Client: The target is a lipocalin-like domain-containing protein from Saccharophagus degradans.

Target sequence: MGCTQKVPTDSAALIGEWRLKAITYSDGEFRQMESGNRVEFTSTDIMESIKGYGKRRYSYSREDNVLVLTSGADKVVWSILSQQQDVLSVETPIGVYQLVKH

Starting nanobody, numbered sequentially: QVQLVESGGGLVQAGGSLRLSCAASGFKGSTAHWHWYRQAPGKEREWVAAISGKRGKTHYADSVKGRFTISRDNAKNTVYLQMNSLKPEDTAVYYCNVVAPVDFFGFESYWGQGTQVTVSA

Consultant: All the structures and shifts in binding here come from computation, not measurement.

Client: The first round changes the nanobody's CDR3 with G106D and S109G. G106 grazes the target's Y53, R56 and I94, while S109 has no lasting contact. What happens?

Consultant: The pair is predicted to destabilize the complex severely, leaving no reliable pose to explain why. The starting design remains the running best.

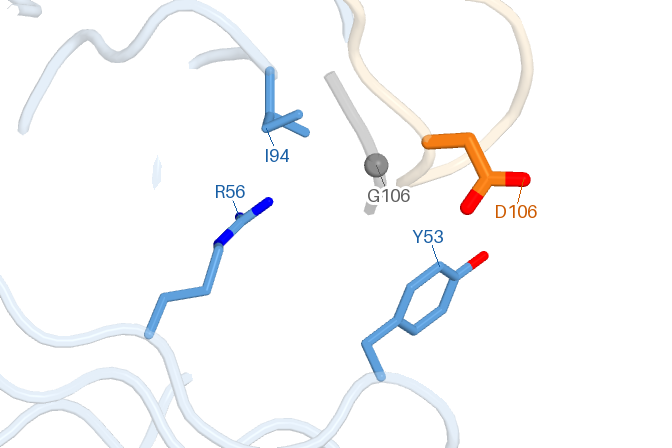
G106D is overlaid on the earlier pose near target Y53, R56 and I94, with the old side chain gray, the new one orange and the target's residues blue. The close-ups each come from a single predicted structure, whose polar contacts are dashed; the text goes by what most predictions agree on, which may be fewer bonds.

Client: What about H59Y and D103V? In CDR2, H59 rests against the target's V66 and V77 and hydrogen-bonds to S79. In CDR3, D103 touches and hydrogen-bonds to target Y53.

Consultant: This variant is predicted to bind far worse and cannot be placed with confidence. Both residues that made those bonds change, so neither can be singled out.

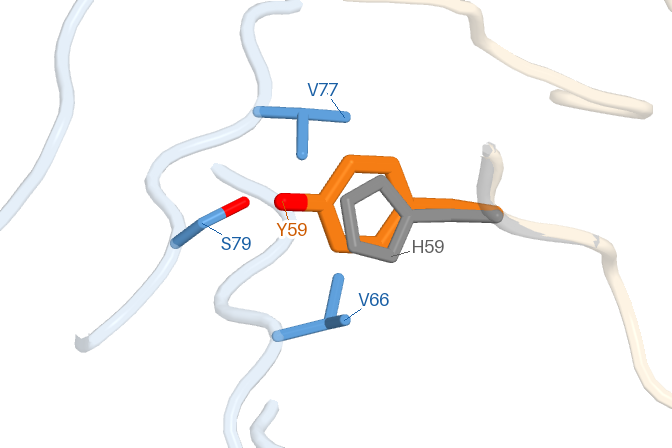
H59Y is overlaid on the earlier pose beside target V66, V77 and S79.

Client: S52D and R55I are both in CDR2. S52 brushes the target's S79 and E91, and R55 forms a salt bridge with E91.

Consultant: Together they are predicted to be harmless, though no advance. D52 hydrogen-bonds to target S79 but puts a negative charge near E91, which I55 hardly reaches. The salt bridge seems dispensable.

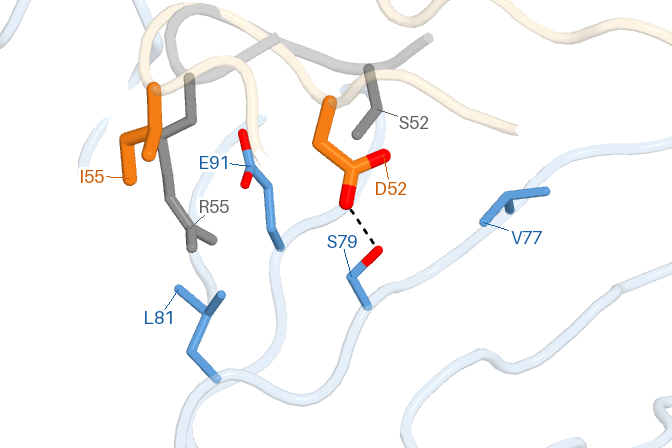
S52D and R55I are shown with target V77, S79, L81 and E91.

Client: Next come N97Y and F105R in CDR3. The nanobody's N97 has no steady partner. F105 nestles among the target's I23, E48, I50, Y53, R56 and Y97, with a backbone hydrogen bond to R56.

Consultant: These are expected to hurt badly, and no dependable pose emerges. Arginine probably suits that largely hydrophobic pocket poorly, though N97Y may share the blame.

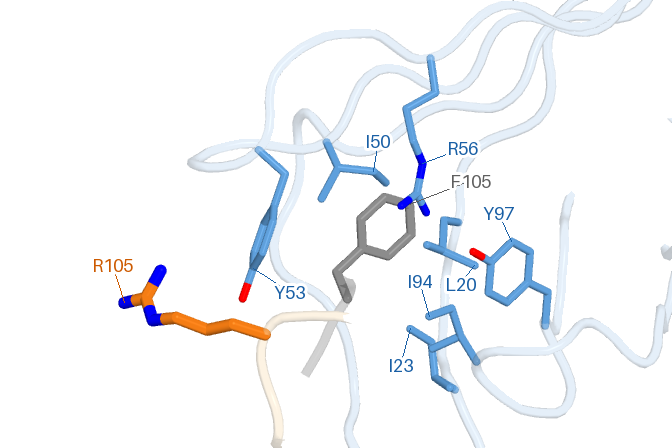
F105R is overlaid on the earlier pose among target residues including I23, I50, Y53 and R56.

Client: And H33R with V99F? H33, in CDR1, lies against the target's T92 and P93 and hydrogen-bonds to the T92 backbone. V99, in CDR3, also meets P93.

Consultant: The nanobody is predicted to bind much more weakly. Its placement is uncertain, but two larger side chains may crowd the same stretch of target.

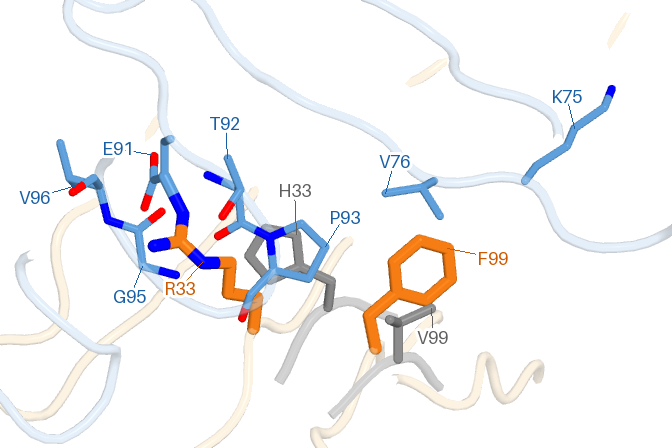
H33R and V99F appear near target E91, T92 and P93.

Client: How do D103G and F104R fare? D103 bonds to target Y53, while its CDR3 neighbor F104 leans on target Y25 and R31 and makes a backbone hydrogen bond to Y25.

Consultant: Predicted binding is about the same, so neither is kept. R104 stays against Y25 and forms salt bridges with the target's D27 and E29. That may offset G103 letting go of Y53, and the nanobody's Y37 losing its bond to the target's K75 backbone.

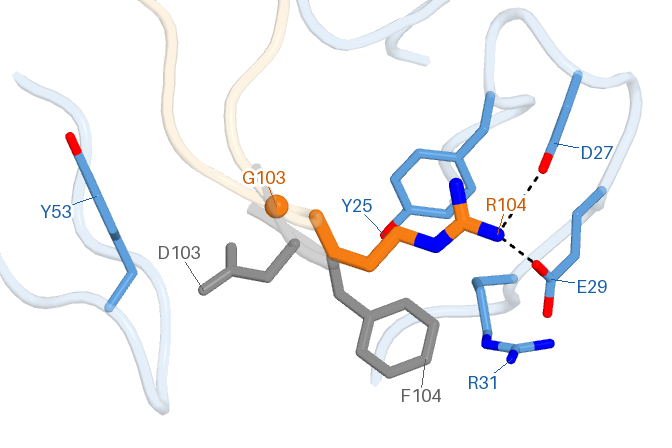
F104R and D103G are shown with target Y25, D27, E29, R31 and Y53.

Client: Suppose D103G comes with F107A instead? F107, also in CDR3, sits against the target's R56 and I94.

Consultant: That is predicted to be harmful, with no trustworthy pose. Trimming both side chains without adding a contact may leave the loop too little grip.

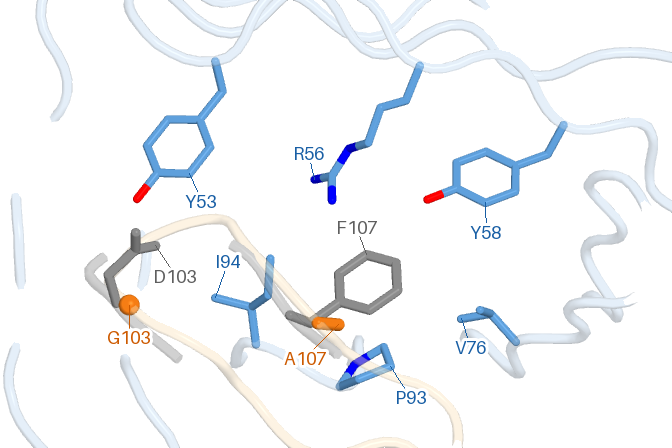
F107A and D103G appear with target Y53, R56, P93 and I94.

Client: Then G53P and F105D? The nanobody's G53, in CDR2, skims target E91, and F105 fills the pocket by target I50 and Y53.

Consultant: A large destabilization is predicted, and the pose is unresolved. Burying a charge at 105 is again a plausible cause, although proline could also distort CDR2.

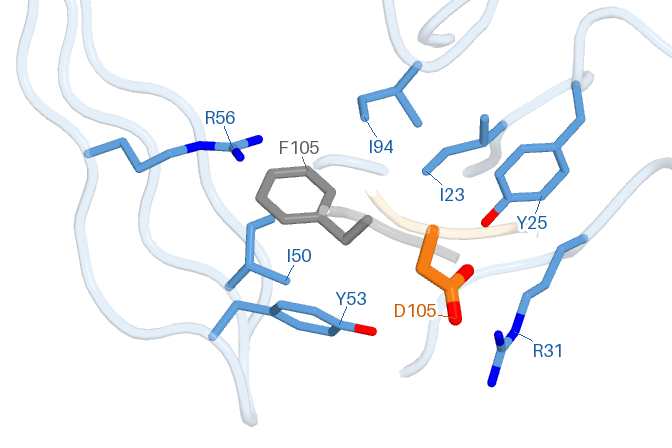
F105D is overlaid on the earlier pose among target I23, I50, Y53 and R56.

Client: What of H33Q and R55S? H33 contacts the target's T92 and P93, and R55 pairs with its E91.

Consultant: They are predicted to stabilize the complex greatly, and both enter the new running best. Q33 lies against target V77 and hydrogen-bonds to its backbone. S55 bonds to E91 through both backbone and side chain. These neutral polar residues may allow a closer fit against the target's strands, but the credit cannot be divided.

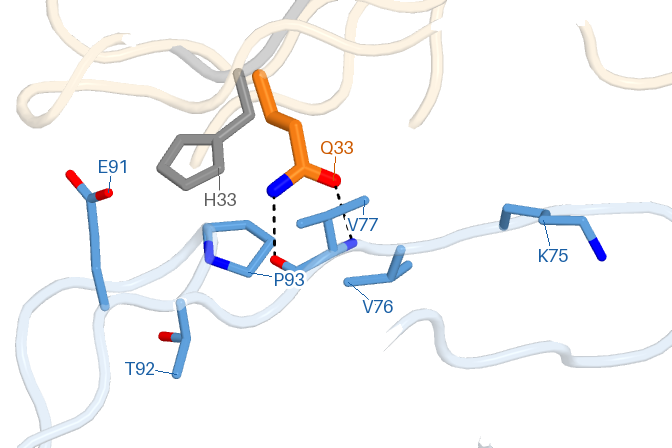
H33Q is shown with target V76, V77, T92 and P93.

Client: From there, H59R and G106W? H59 now touches the target's E63, V66 and V68, while G106 only grazes Y53, R56 and I94.

Consultant: They are expected neither to help nor to hurt, and are left behind. R59 keeps those neighbors and adds a salt bridge to E63, and W106 rests on Y53. The added contacts bring no evident benefit.

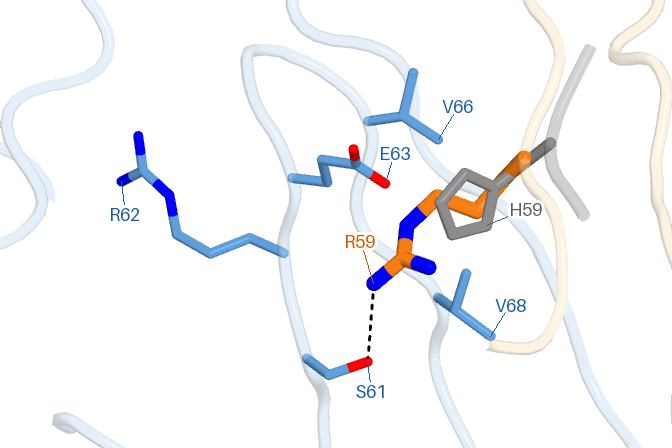
H59R is shown beside target E63, V66 and V68.

Client: What if F104R joins F107A? F104 still meets target Y25 and R31, and F107 covers target R56, V76 and I94.

Consultant: The predicted effect is neutral, so the running best stands. R104 bridges to the target's D27 and E29, while A107 scarcely reaches P93 and I94. A gain at one position may cancel a loss at the other.

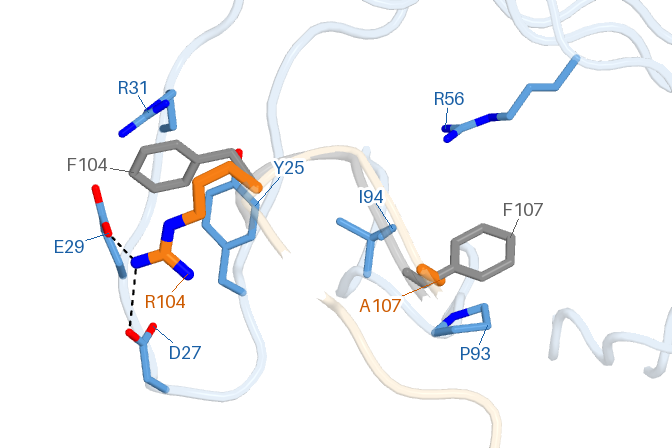
F104R and F107A appear with target Y25, D27, E29, P93 and I94.

Client: And F104R, from that same spot by target Y25 and R31, with W34A? W34, in CDR1, has no regular target contact.

Consultant: This design is predicted to bind better and becomes the running best with both changes. R104 keeps touching Y25 and pairs with the acidic D27 and E29, this time with the nanobody's F107 intact. That charge match probably contributes. A34 makes no steady contact, though it could act indirectly, and the nanobody's T31 slips off target S26.

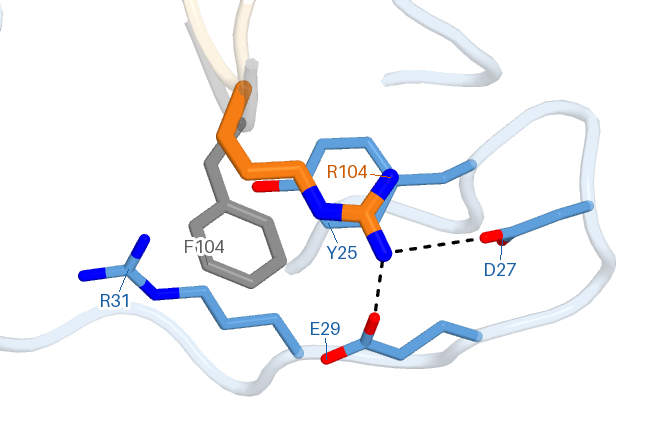
F104R is shown with target Y25, D27, E29 and R31.

Client: Now H35Y in CDR1 and S109K in CDR3. H35 lightly touches the target's K75, V76 and V77, and S109 brushes its D74.

Consultant: The prediction is much weaker binding. Yet Y35 presses on K75 and V76 and bonds to the V77 backbone, while K109 forms a salt bridge with D74. These favorable-looking contacts do not explain the loss.

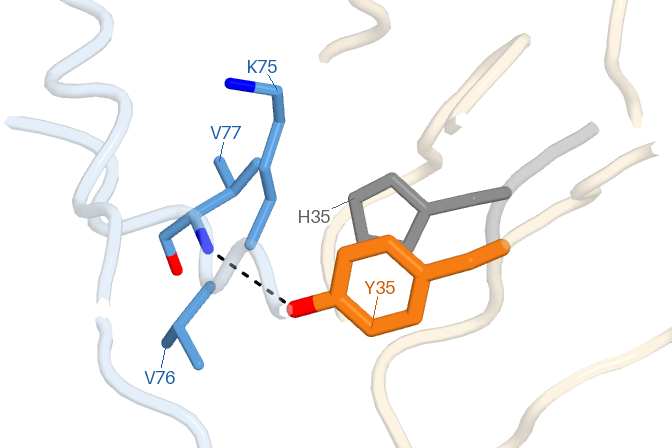
H35Y is shown beside target K75, V76 and V77.

Client: How about A50Y and H59W in CDR2? A50 just reaches target V77, while H59 touches target E63 and V66 and hydrogen-bonds to E63.

Consultant: They are predicted to be harmless but no help, and are dropped. Y50 lies on V77 and bonds to target S79. W59 keeps the histidine's contacts and adds V68. This surface seems to accept large rings without rewarding them.

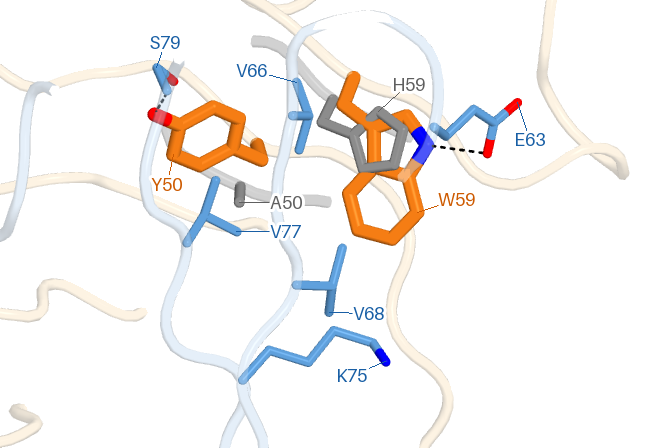
H59W and A50Y appear with target E63, V66, V68, V77 and S79.

Client: What do G53D and S55L do? The nanobody's G53 skims target E91, to which S55 is hydrogen-bonded.

Consultant: They are expected to hurt. L55 touches the target's L81 and E91 without the serine's bonds, D53 finds no partner, and the nanobody's K54 loses its backbone bond to E91. Disrupting that network is the likely cost.

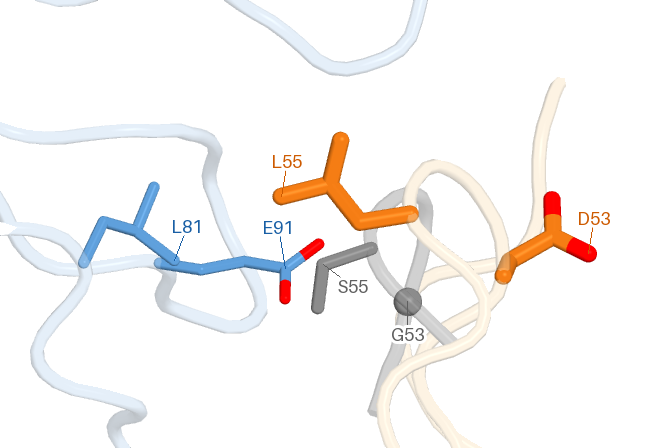
S55L and G53D are shown with target L81 and E91.

Client: And T31Y with F107Y? T31, in CDR1, hardly meets target S26, while F107 now lies against target Y58, V76, P93 and I94.

Consultant: No real shift in binding is predicted, so neither carries forward. Y31 has no lasting contact. Y107 holds on to V76, P93 and I94 and hydrogen-bonds to Y58, so its ring apparently does much the same job.

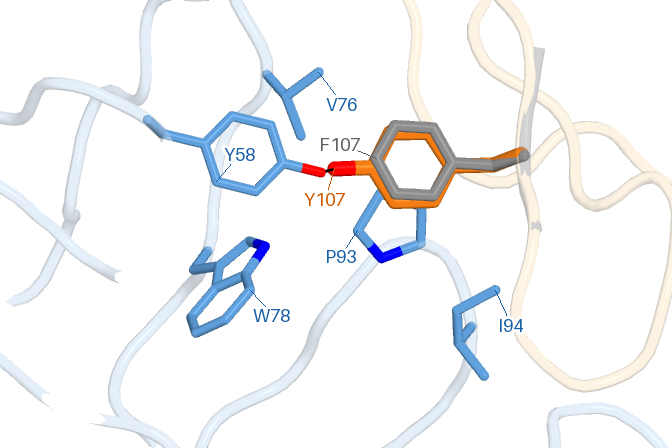
F107Y is shown among target Y58, V76, P93 and I94.

Client: Next are Q33V and S55N. Q33 bonds to the target's V77 backbone, and S55 to its E91.

Consultant: These are predicted to destabilize the complex sharply. V33 only brushes target P93, and N55 loses steady contact. The nanobody's K54 and Y37 also lose their bonds to target E91 and K75. Valine's side chain cannot hydrogen-bond, and asparagine may fit poorly where serine did, but either change could dominate.

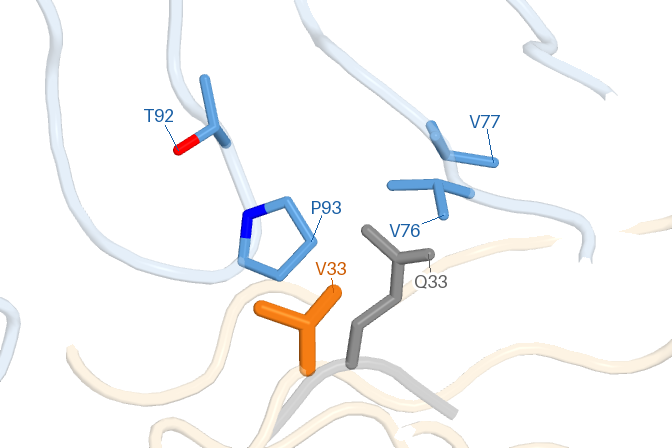
Q33V appears with target V76, V77, T92 and P93.

Client: What about F105I and F107R? F105 touches the target's I23, R31, M33, I50 and Y53, with a backbone bond to R56. F107 covers target Y58, V76, P93 and I94.

Consultant: The variant is predicted to bind about as well, leaving the running best in place. I105 retains I50 and Y53, suggesting a smaller hydrophobic residue can serve. R107 touches P93 and bonds to Y58, but sits against the like-charged R56.

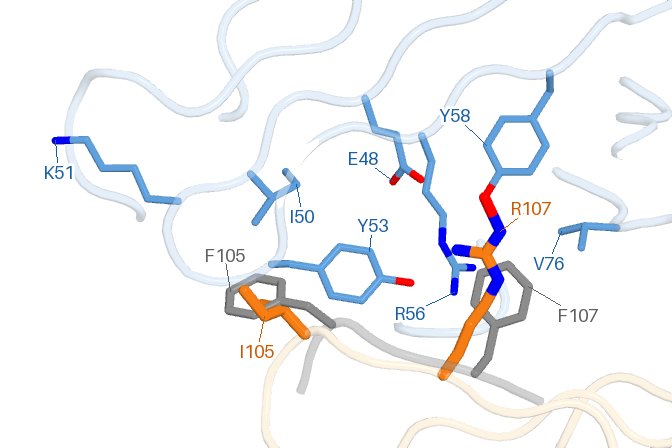
F105I and F107R are shown with target I50, Y53, R56 and Y58.

Client: And A50P with V99L? A50 has only slight contact with target V77, and V99 rests on target P93.

Consultant: The pair is predicted to bind more tightly, and both changes are kept. P50 settles against V77, and L99 reaches target V76 as well as P93. The framework's W47 also gains contact with target V68 and V77. Modestly larger nonpolar side chains probably fill this surface better.

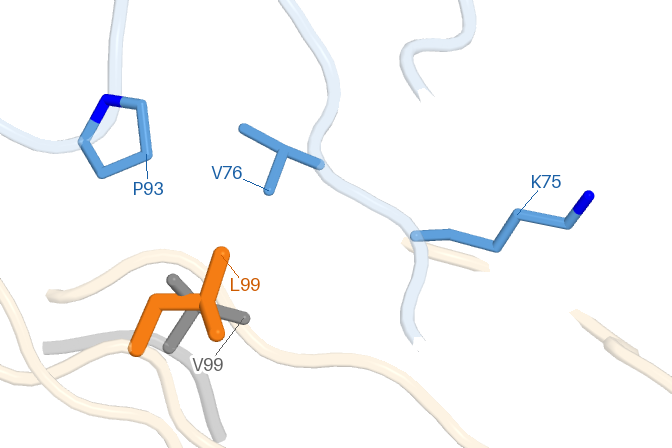
V99L is shown beside target K75, V76 and P93.

Client: Which design is best overall?

Consultant: That last one, carrying H33Q, W34A, A50P, R55S, V99L and F104R. It is predicted to bind far better than the start, with a confidently modelled interface.

Final sequence: QVQLVESGGGLVQAGGSLRLSCAASGFKGSTAQAHWYRQAPGKEREWVAPISGKSGKTHYADSVKGRFTISRDNAKNTVYLQMNSLKPEDTAVYYCNVLAPVDRFGFESYWGQGTQVTVSA

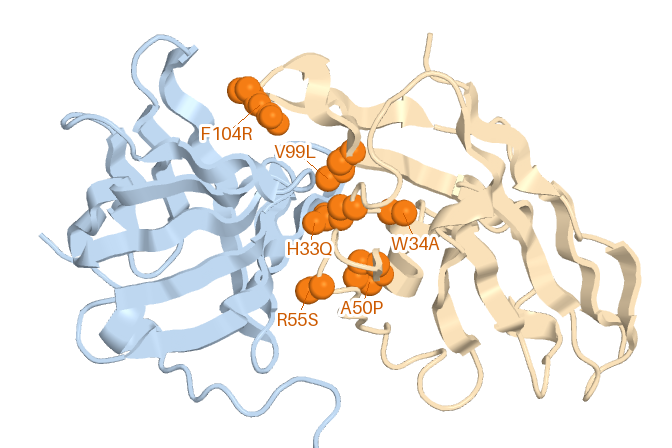
The whole final complex has the target pale blue, the binder pale orange and the side chains that differ from the start as orange spheres.

Client: So what does this target want from a binder?

Consultant: The predictions favor neutral hydrogen bonding to its strands: glutamine at nanobody position 33 for the V77 backbone, and serine at 55 for E91. They favor moderate nonpolar side chains at 50 and 99 against the target's V76, V77 and P93, supported by the framework's Y37 and W47. In CDR3, they favor arginine at 104 for target D27 and E29, and a hydrophobic residue at 105 by target I50 and Y53. A ring at 107 suits target V76, P93 and I94, though it is replaceable.

They argue against a charge at 105, enlarging 33 and 99 together, and giving up the bonds to target E91 and V77. Extra bulk or charge at 59 brings no predicted gain. All changes came in pairs, so these preferences for single positions remain inferences.